# Reshaping a minibinder for the Sm-like protein LSM36B

The target is LSM36B from Pentapetalae, possibly a single domain of it: MSTAADKPSTTKTPADFLKSIRGRPVVVKLNSGVDYRGILACLDGYMNIAMEQTEEYVNGQLKNKYGDAFIRGNNVLYISTSKGTLAEGA

The starting minibinder has 87 residues: SSEKLRELAERYAEYFGDFGEERKKISTFSEMIALVEDLYNFWENKKEKIEKYLKENPDEDAEENLELAEGTLESLEEMLKELRENQ

Predicted starting complex, target first:
Amino acid sequence: MSTAADKPSTTKTPADFLKSIRGRPVVVKLNSGVDYRGILACLDGYMNIAMEQTEEYVNGQLKNKYGDAFIRGNNVLYISTSKGTLAEGA
Amino acid sequence: SSEKLRELAERYAEYFGDFGEERKKISTFSEMIALVEDLYNFWENKKEKIEKYLKENPDEDAEENLELAEGTLESLEEMLKELRENQ
Repeated sequence: MSTAADKPSTTKTPADFLKSIRGRPVVVKLNSGVDYRGILACLDGYMNIAMEQTEEYVNGQLKNKYGDAFIRGNNVLYISTSKGTLAEGA
Repeated sequence: SSEKLRELAERYAEYFGDFGEERKKISTFSEMIALVEDLYNFWENKKEKIEKYLKENPDEDAEENLELAEGTLESLEEMLKELRENQ
């Protein structure tokens, strides 16, 4: 099988990891505790993030829908792809 | 040397990601060192915030992002060492 030999690893460096999550559903948790859920459109190594179809959650409750949103990296605590995938239902 | 500066500038460019259209031209070791130091300070601060969060909040995503921050710092530290040795 060619699965392992044909694909380069996308997570060898931290920068490669950040690039590999482009286009995926994510939850971005801010230092404030607020969550943003949406599709990750753009990011850089300072964790500046452009998102699409963005929803703001506070204490697990949907508070706003923003469409396109920009999040400055200094406000980001972490980015989750696992929560983004699990949270798409409602 | 000019060759080492170019190699390191290419590694640094990988961190500019999707917003790299405005990245500055880097032409000296001093300029490159300043940029890498700035990125290092950002990730050091990020690591600290994640560590504080984890003390009160067990969270697999935060742990994964802490590992990312640690790996990033290690990579930037290596880059700084190479830059300073070739300056």

The binder's first helix and following loop lie near target A15 and C42 through G45. Helix 2 covers target Y46, M47 and L77, while helix 3 reaches target P14, F17 and Y78 through K83.

None of these binders has been made or assayed, so structures and outcomes alike are predictions. Each design modifies the baseline, the best design so far.

## F16→R + L35→M

Loop residue F16 grazes target D44, and L35 in helix 2 grazes target Y46. What do arginine and methionine do here?

Computed binding holds steady, and the baseline stays. Both contacts remain marginal, even with arginine's positive charge near an aspartate.

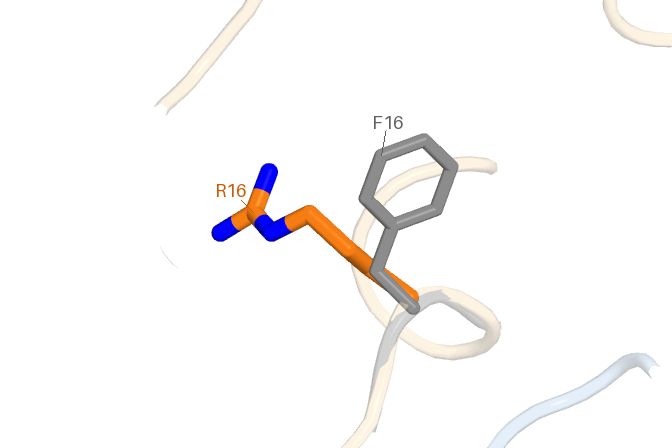
F16→R, with no target residue close enough to draw; close-ups show old side chains in gray, new in orange and target residues in blue. These views use one predicted model apiece and draw its polar contacts as dashes; the description keeps to bonds found in a majority of the models.

## Y12→F + K49→I

Y12 in helix 1 brushes target Y46, while K49 in helix 2 skims target N31, N74 and L77. Do less polar replacements matter?

Computed binding is essentially unchanged, so neither is kept. F12 has no lasting contact and I49 remains peripheral, probably burying little extra surface.

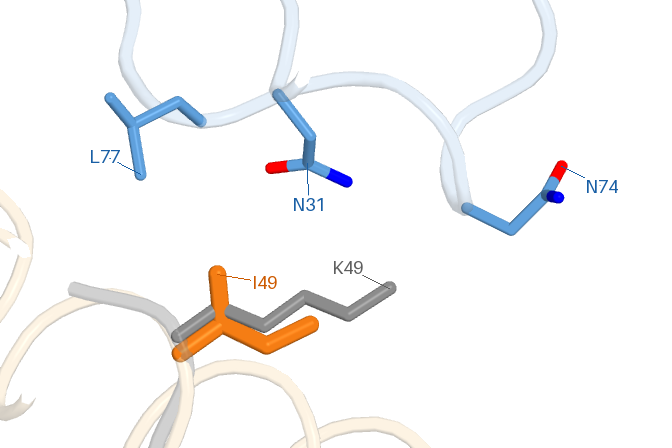
K49→I beside target N31, N74 and L77.

## A9→E

A9 in helix 1 has no regular partner on the target. What happens with glutamate?

Computed binding goes up, and E9 joins the baseline. It makes no lasting target contact either, so the contacts leave this gain unexplained.

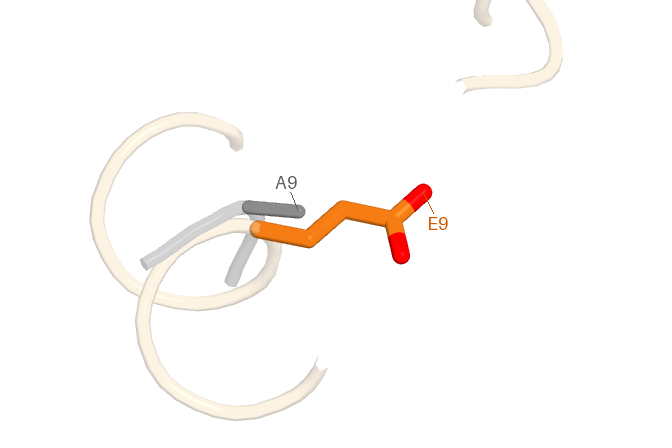
A9→E, with no target residue nearby.

## L68→F

L68 in helix 3 rests against target P14 and F17. How does an aromatic ring compare?

Computed binding stays about level, and leucine remains. F68 keeps both partners and reaches target L18, apparently without much benefit.

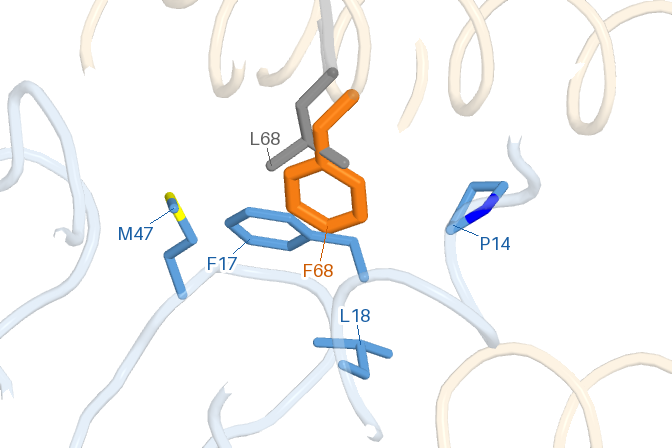
L68→F with target P14, F17, L18 and M47.

## Y15→M + K46→R

Y15 in helix 1 shares a backbone hydrogen bond with target G45. K46 in helix 2 lies against target M47 and hydrogen-bonds to the backbone of target G73 and V76. What if they become methionine and arginine?

Computed binding hardly moves, and the baseline stands. M15 bonds with target T13 and A15, while R46 trades target G73 for L77. Binder D18 loses its salt bridge to target R22, so gains and losses may cancel.

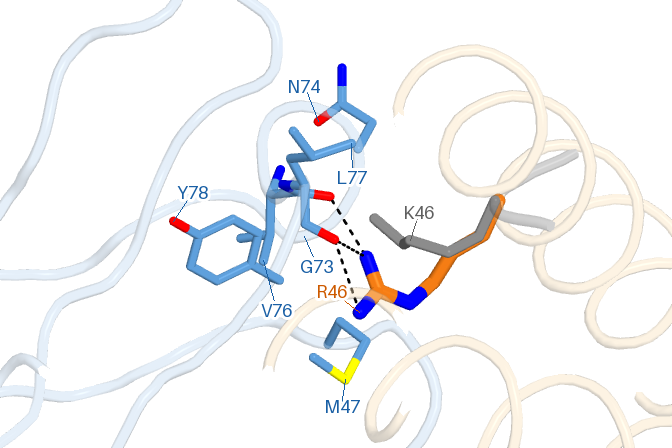
K46→R among target M47, G73, V76 and L77.

## Y15→Q + K46→R

Starting again from Y15 at target G45 and K46 at target M47, G73 and V76, what if glutamine accompanies the arginine?

Computed binding goes up, and both changes enter the baseline. Q15 and R46 make the same contacts as the previous pair, but the binder shifts and its F16 gains a backbone hydrogen bond to target G45. Only position 15 separates the two designs, suggesting that polar glutamine suits this arrangement better than methionine. Arginine's own contribution is unknown.

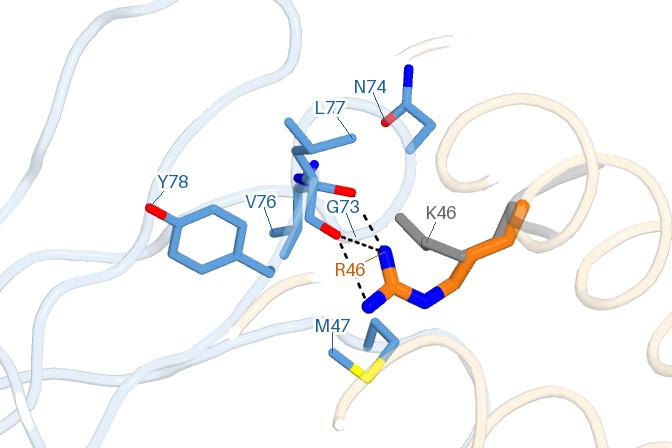
K46→R near target M47, G73, V76 and L77.

## F19→G + L39→K

Loop residue F19 nestles among target C42, L43, D44, N48, I49 and F70, and L39 in helix 2 leans on target Y46. How do glycine and lysine fare?

Computed binding goes down, and the pair is dropped. K39 touches target G45 and Y46, while G19 loses the ring's entire patch. Uncovering that partly hydrophobic surface is a plausible cost, though lysine may contribute.

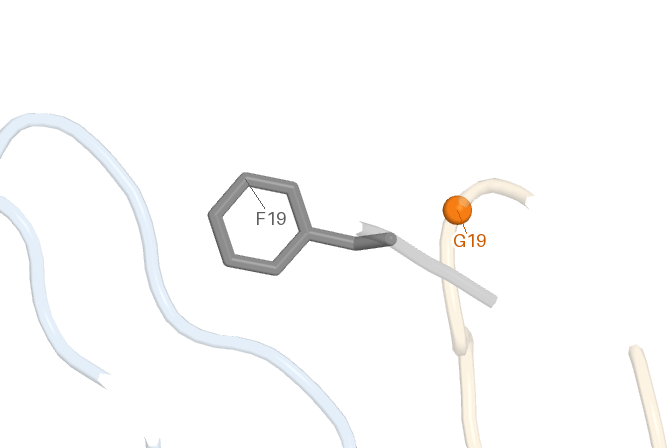
F19→G, with the old binder overlaid on the new pose and no target residue in range.

## L39→R

What if arginine alone replaces L39 against target Y46?

Computed binding goes down, so leucine stays. R39 adds a hydrogen bond to target Y46 and contact with G45, but partly burying a charge may cost more than these repay. The same could apply to lysine.

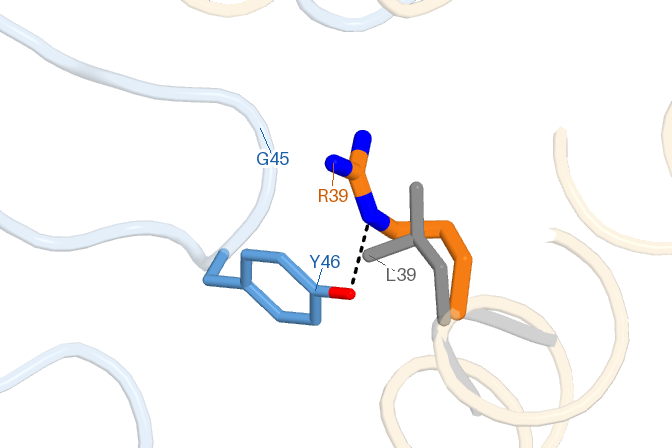
L39→R beside target G45 and Y46.

## L68→E

L68 now touches target K12, T13 and F17. What does glutamate do in its place?

Computed binding goes down, and the change is discarded. Of those partners, E68 retains only target F17, whose nonpolar ring is probably a poor match for a carboxylate.

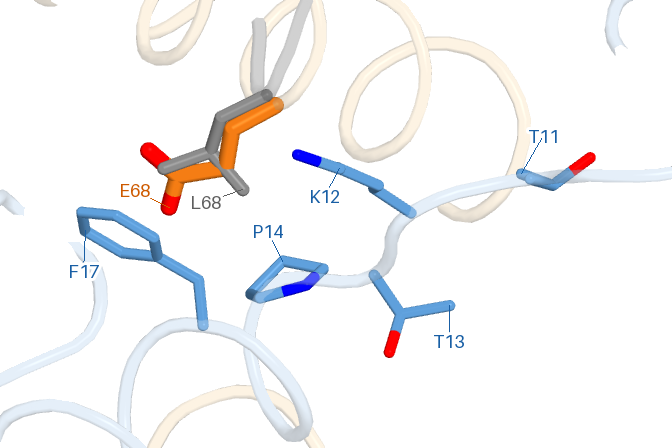
L68→E with target K12, T13, P14 and F17.

## G17→P + L68→F

Loop residue G17 only skims target D44 and G45, while L68 meets target K12, T13 and F17. What comes of pairing proline with phenylalanine?

Computed binding goes up, and both are carried forward. P17 fits against target P14, A15, L18 and D44, with a backbone hydrogen bond to G45. F68 spreads across target T11, T13, P14, F17 and M47.

Proline may stiffen the loop while supplying nonpolar surface. L68→F alone makes little difference on an earlier baseline, which hints at proline or the combination, but proline is never tried separately.

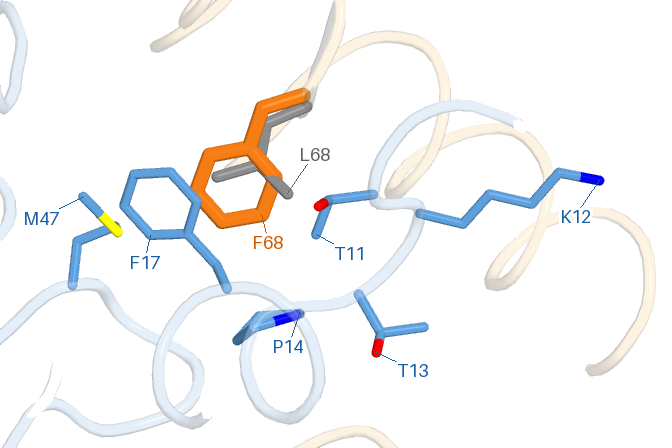
L68→F among target T11, T13, P14, F17 and M47.

## A62→V

A62 in helix 3 sits against target Y78. Does the larger valine make a difference?

Computed binding is much the same, and alanine stays. V62 meets the same ring while binder D59 loses its hold on it, possibly offsetting any added packing.

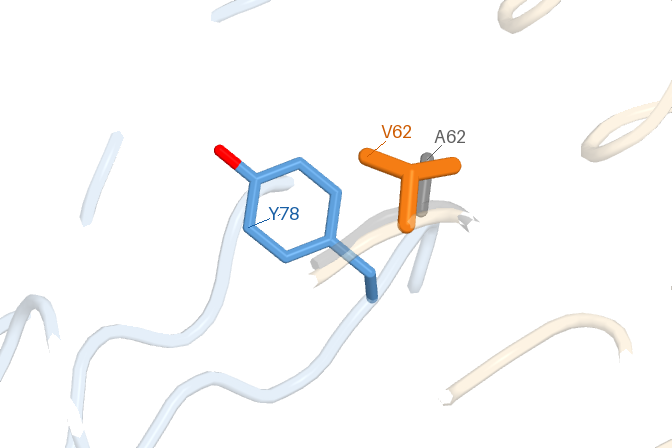
A62→V beside target Y78.

## Q15→M + T72→I

Q15 touches target T13 and shares a backbone hydrogen bond with A15. T72 in helix 3 bonds to target K12's backbone and contacts P14. How do methionine and isoleucine compare?

Computed binding goes down, leaving the baseline intact. M15 merely brushes target L18, I72 keeps only target P14, and binder P17 loses some packing. The missing hydrogen bonds probably matter, though either change could be responsible.

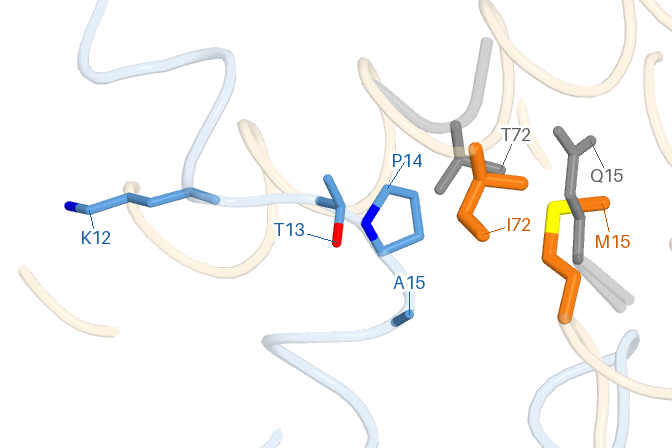
Q15→M + T72→I with target K12, T13, P14 and A15.

## Q15→V + D61→V

D61 in helix 3 lies against target Y78, hydrogen-bonds to S80 and S82, and forms a salt bridge with K83. What if valine replaces both it and Q15, the partner of target T13 and A15?

Computed binding goes down sharply, and neither is kept. V61 still touches target Y78 and S80 but loses the polar bonds, and V15 scarcely reaches target A15. Losses at both sites likely add up.

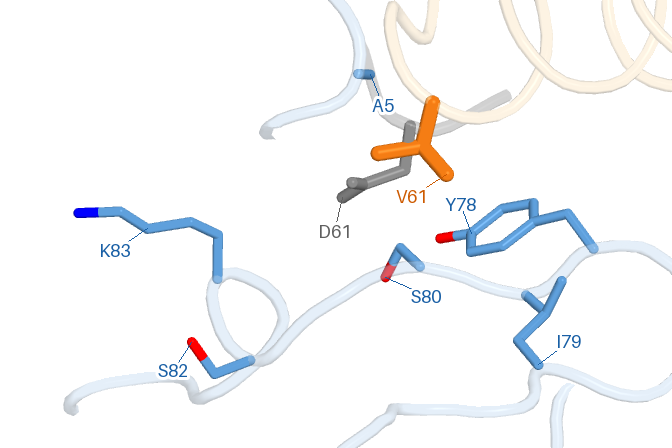
D61→V near target Y78, S80, S82 and K83.

## R46→E + F68→Y

R46 contacts target M47 and bonds to the backbone of V76 and L77, while F68 covers the patch around target P14. What follows from glutamate and tyrosine?

Computed binding goes down steeply, so the baseline holds. The binder shifts, E46 makes only glancing contacts, and Y68 retains just target F17. Glutamate cannot donate hydrogen bonds to backbone carbonyls, and tyrosine's hydroxyl may fit poorly, so either could contribute.

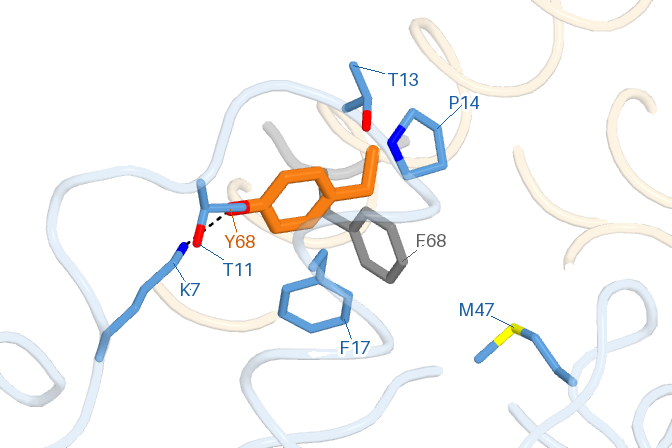
F68→Y with target T11, T13, P14, F17 and M47.

## I50→M

I50 in helix 2 just reaches target L77. What does the longer methionine do?

Computed binding shows no real change, and isoleucine remains. M50 touches that leucine just as lightly, suggesting a peripheral position.

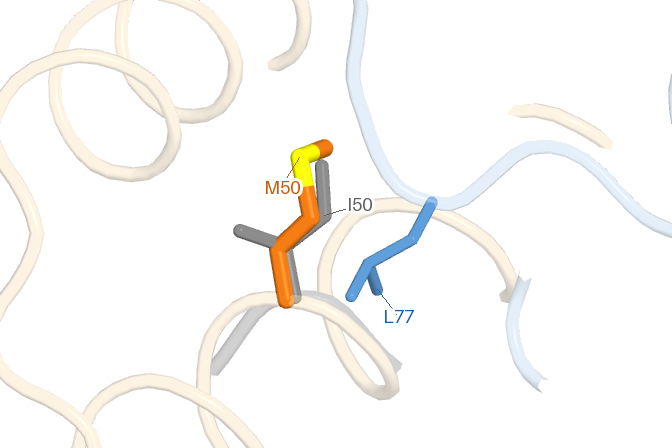
I50→M beside target L77.

## R23→Y

Loop residue R23 has no persistent target contact. Does tyrosine alter anything?

Computed binding goes down, and arginine stays. Y23 finds no partner either, but the binder moves, separating its Q15 from target T13 and A15, and its P17 from target P14. The effect may be indirect, through loop shape.

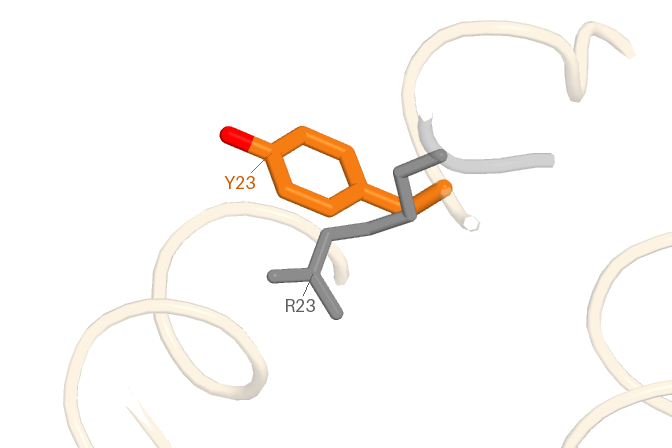
R23→Y, with no target residue close enough to show.

## R46→W + D61→N

R46 holds target M47, V76 and L77, and D61 engages target Y78, S80, S82 and K83. How do tryptophan and asparagine perform?

Computed binding goes down, and both are set aside. W46 preserves the bonds to the target backbone. N61 touches target Y78, S80 and T85 but loses aspartate's hydrogen bonds and salt bridge. That suggests the negative charge matters, although tryptophan's bulk may also cost something.

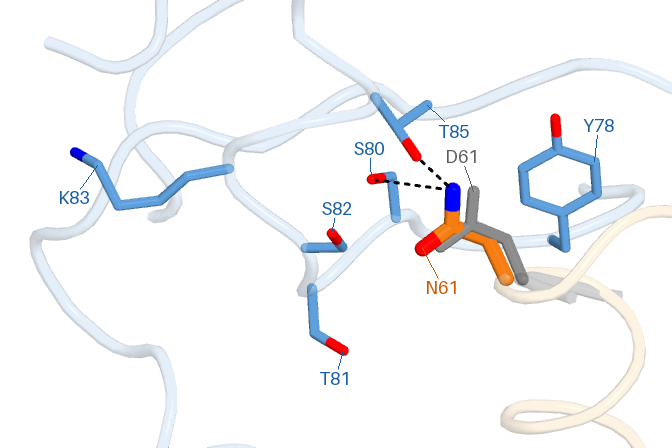
D61→N among target Y78, S80, S82, K83 and T85.

## A9→E + Y15→Q + G17→P + K46→R + L68→F

The best design carries these five changes, with computed binding far above the start: SSEKLRELEERYAEQFPDFGEERKKISTFSEMIALVEDLYNFWENRKEKIEKYLKENPDEDAEENLEFAEGTLESLEEMLKELRENQ

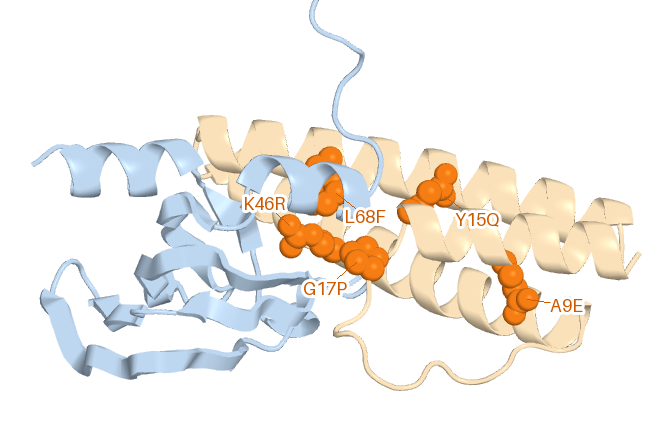
The final complex, with the target pale blue, the binder pale orange and changed side chains as orange spheres.

## What this target wants

The predictions favor nonpolar packing: binder P17 and F68 around target P14, binder F19 on the patch containing target L43, I49 and F70, and binder L39 against target Y46. Binder F42 and W43 cover target M47, though neither is varied.

They also favor well-placed polar residues: a hydrogen-bond donor at binder position 46 for the backbone of target V76 and L77, aspartate at 61 for target S80, S82 and K83, glutamine at 15 near target T13, and threonine at 72 for target K12's backbone. Much of this evidence comes from paired changes.

The predictions argue against positive charge at binder position 39, negative charge at 68 and, less certainly, an acid at 46, glycine at 19 or hydrophobic replacements at 15, 61 and 72. Away from the interface, they favor glutamate over alanine at 9 and arginine over tyrosine at 23.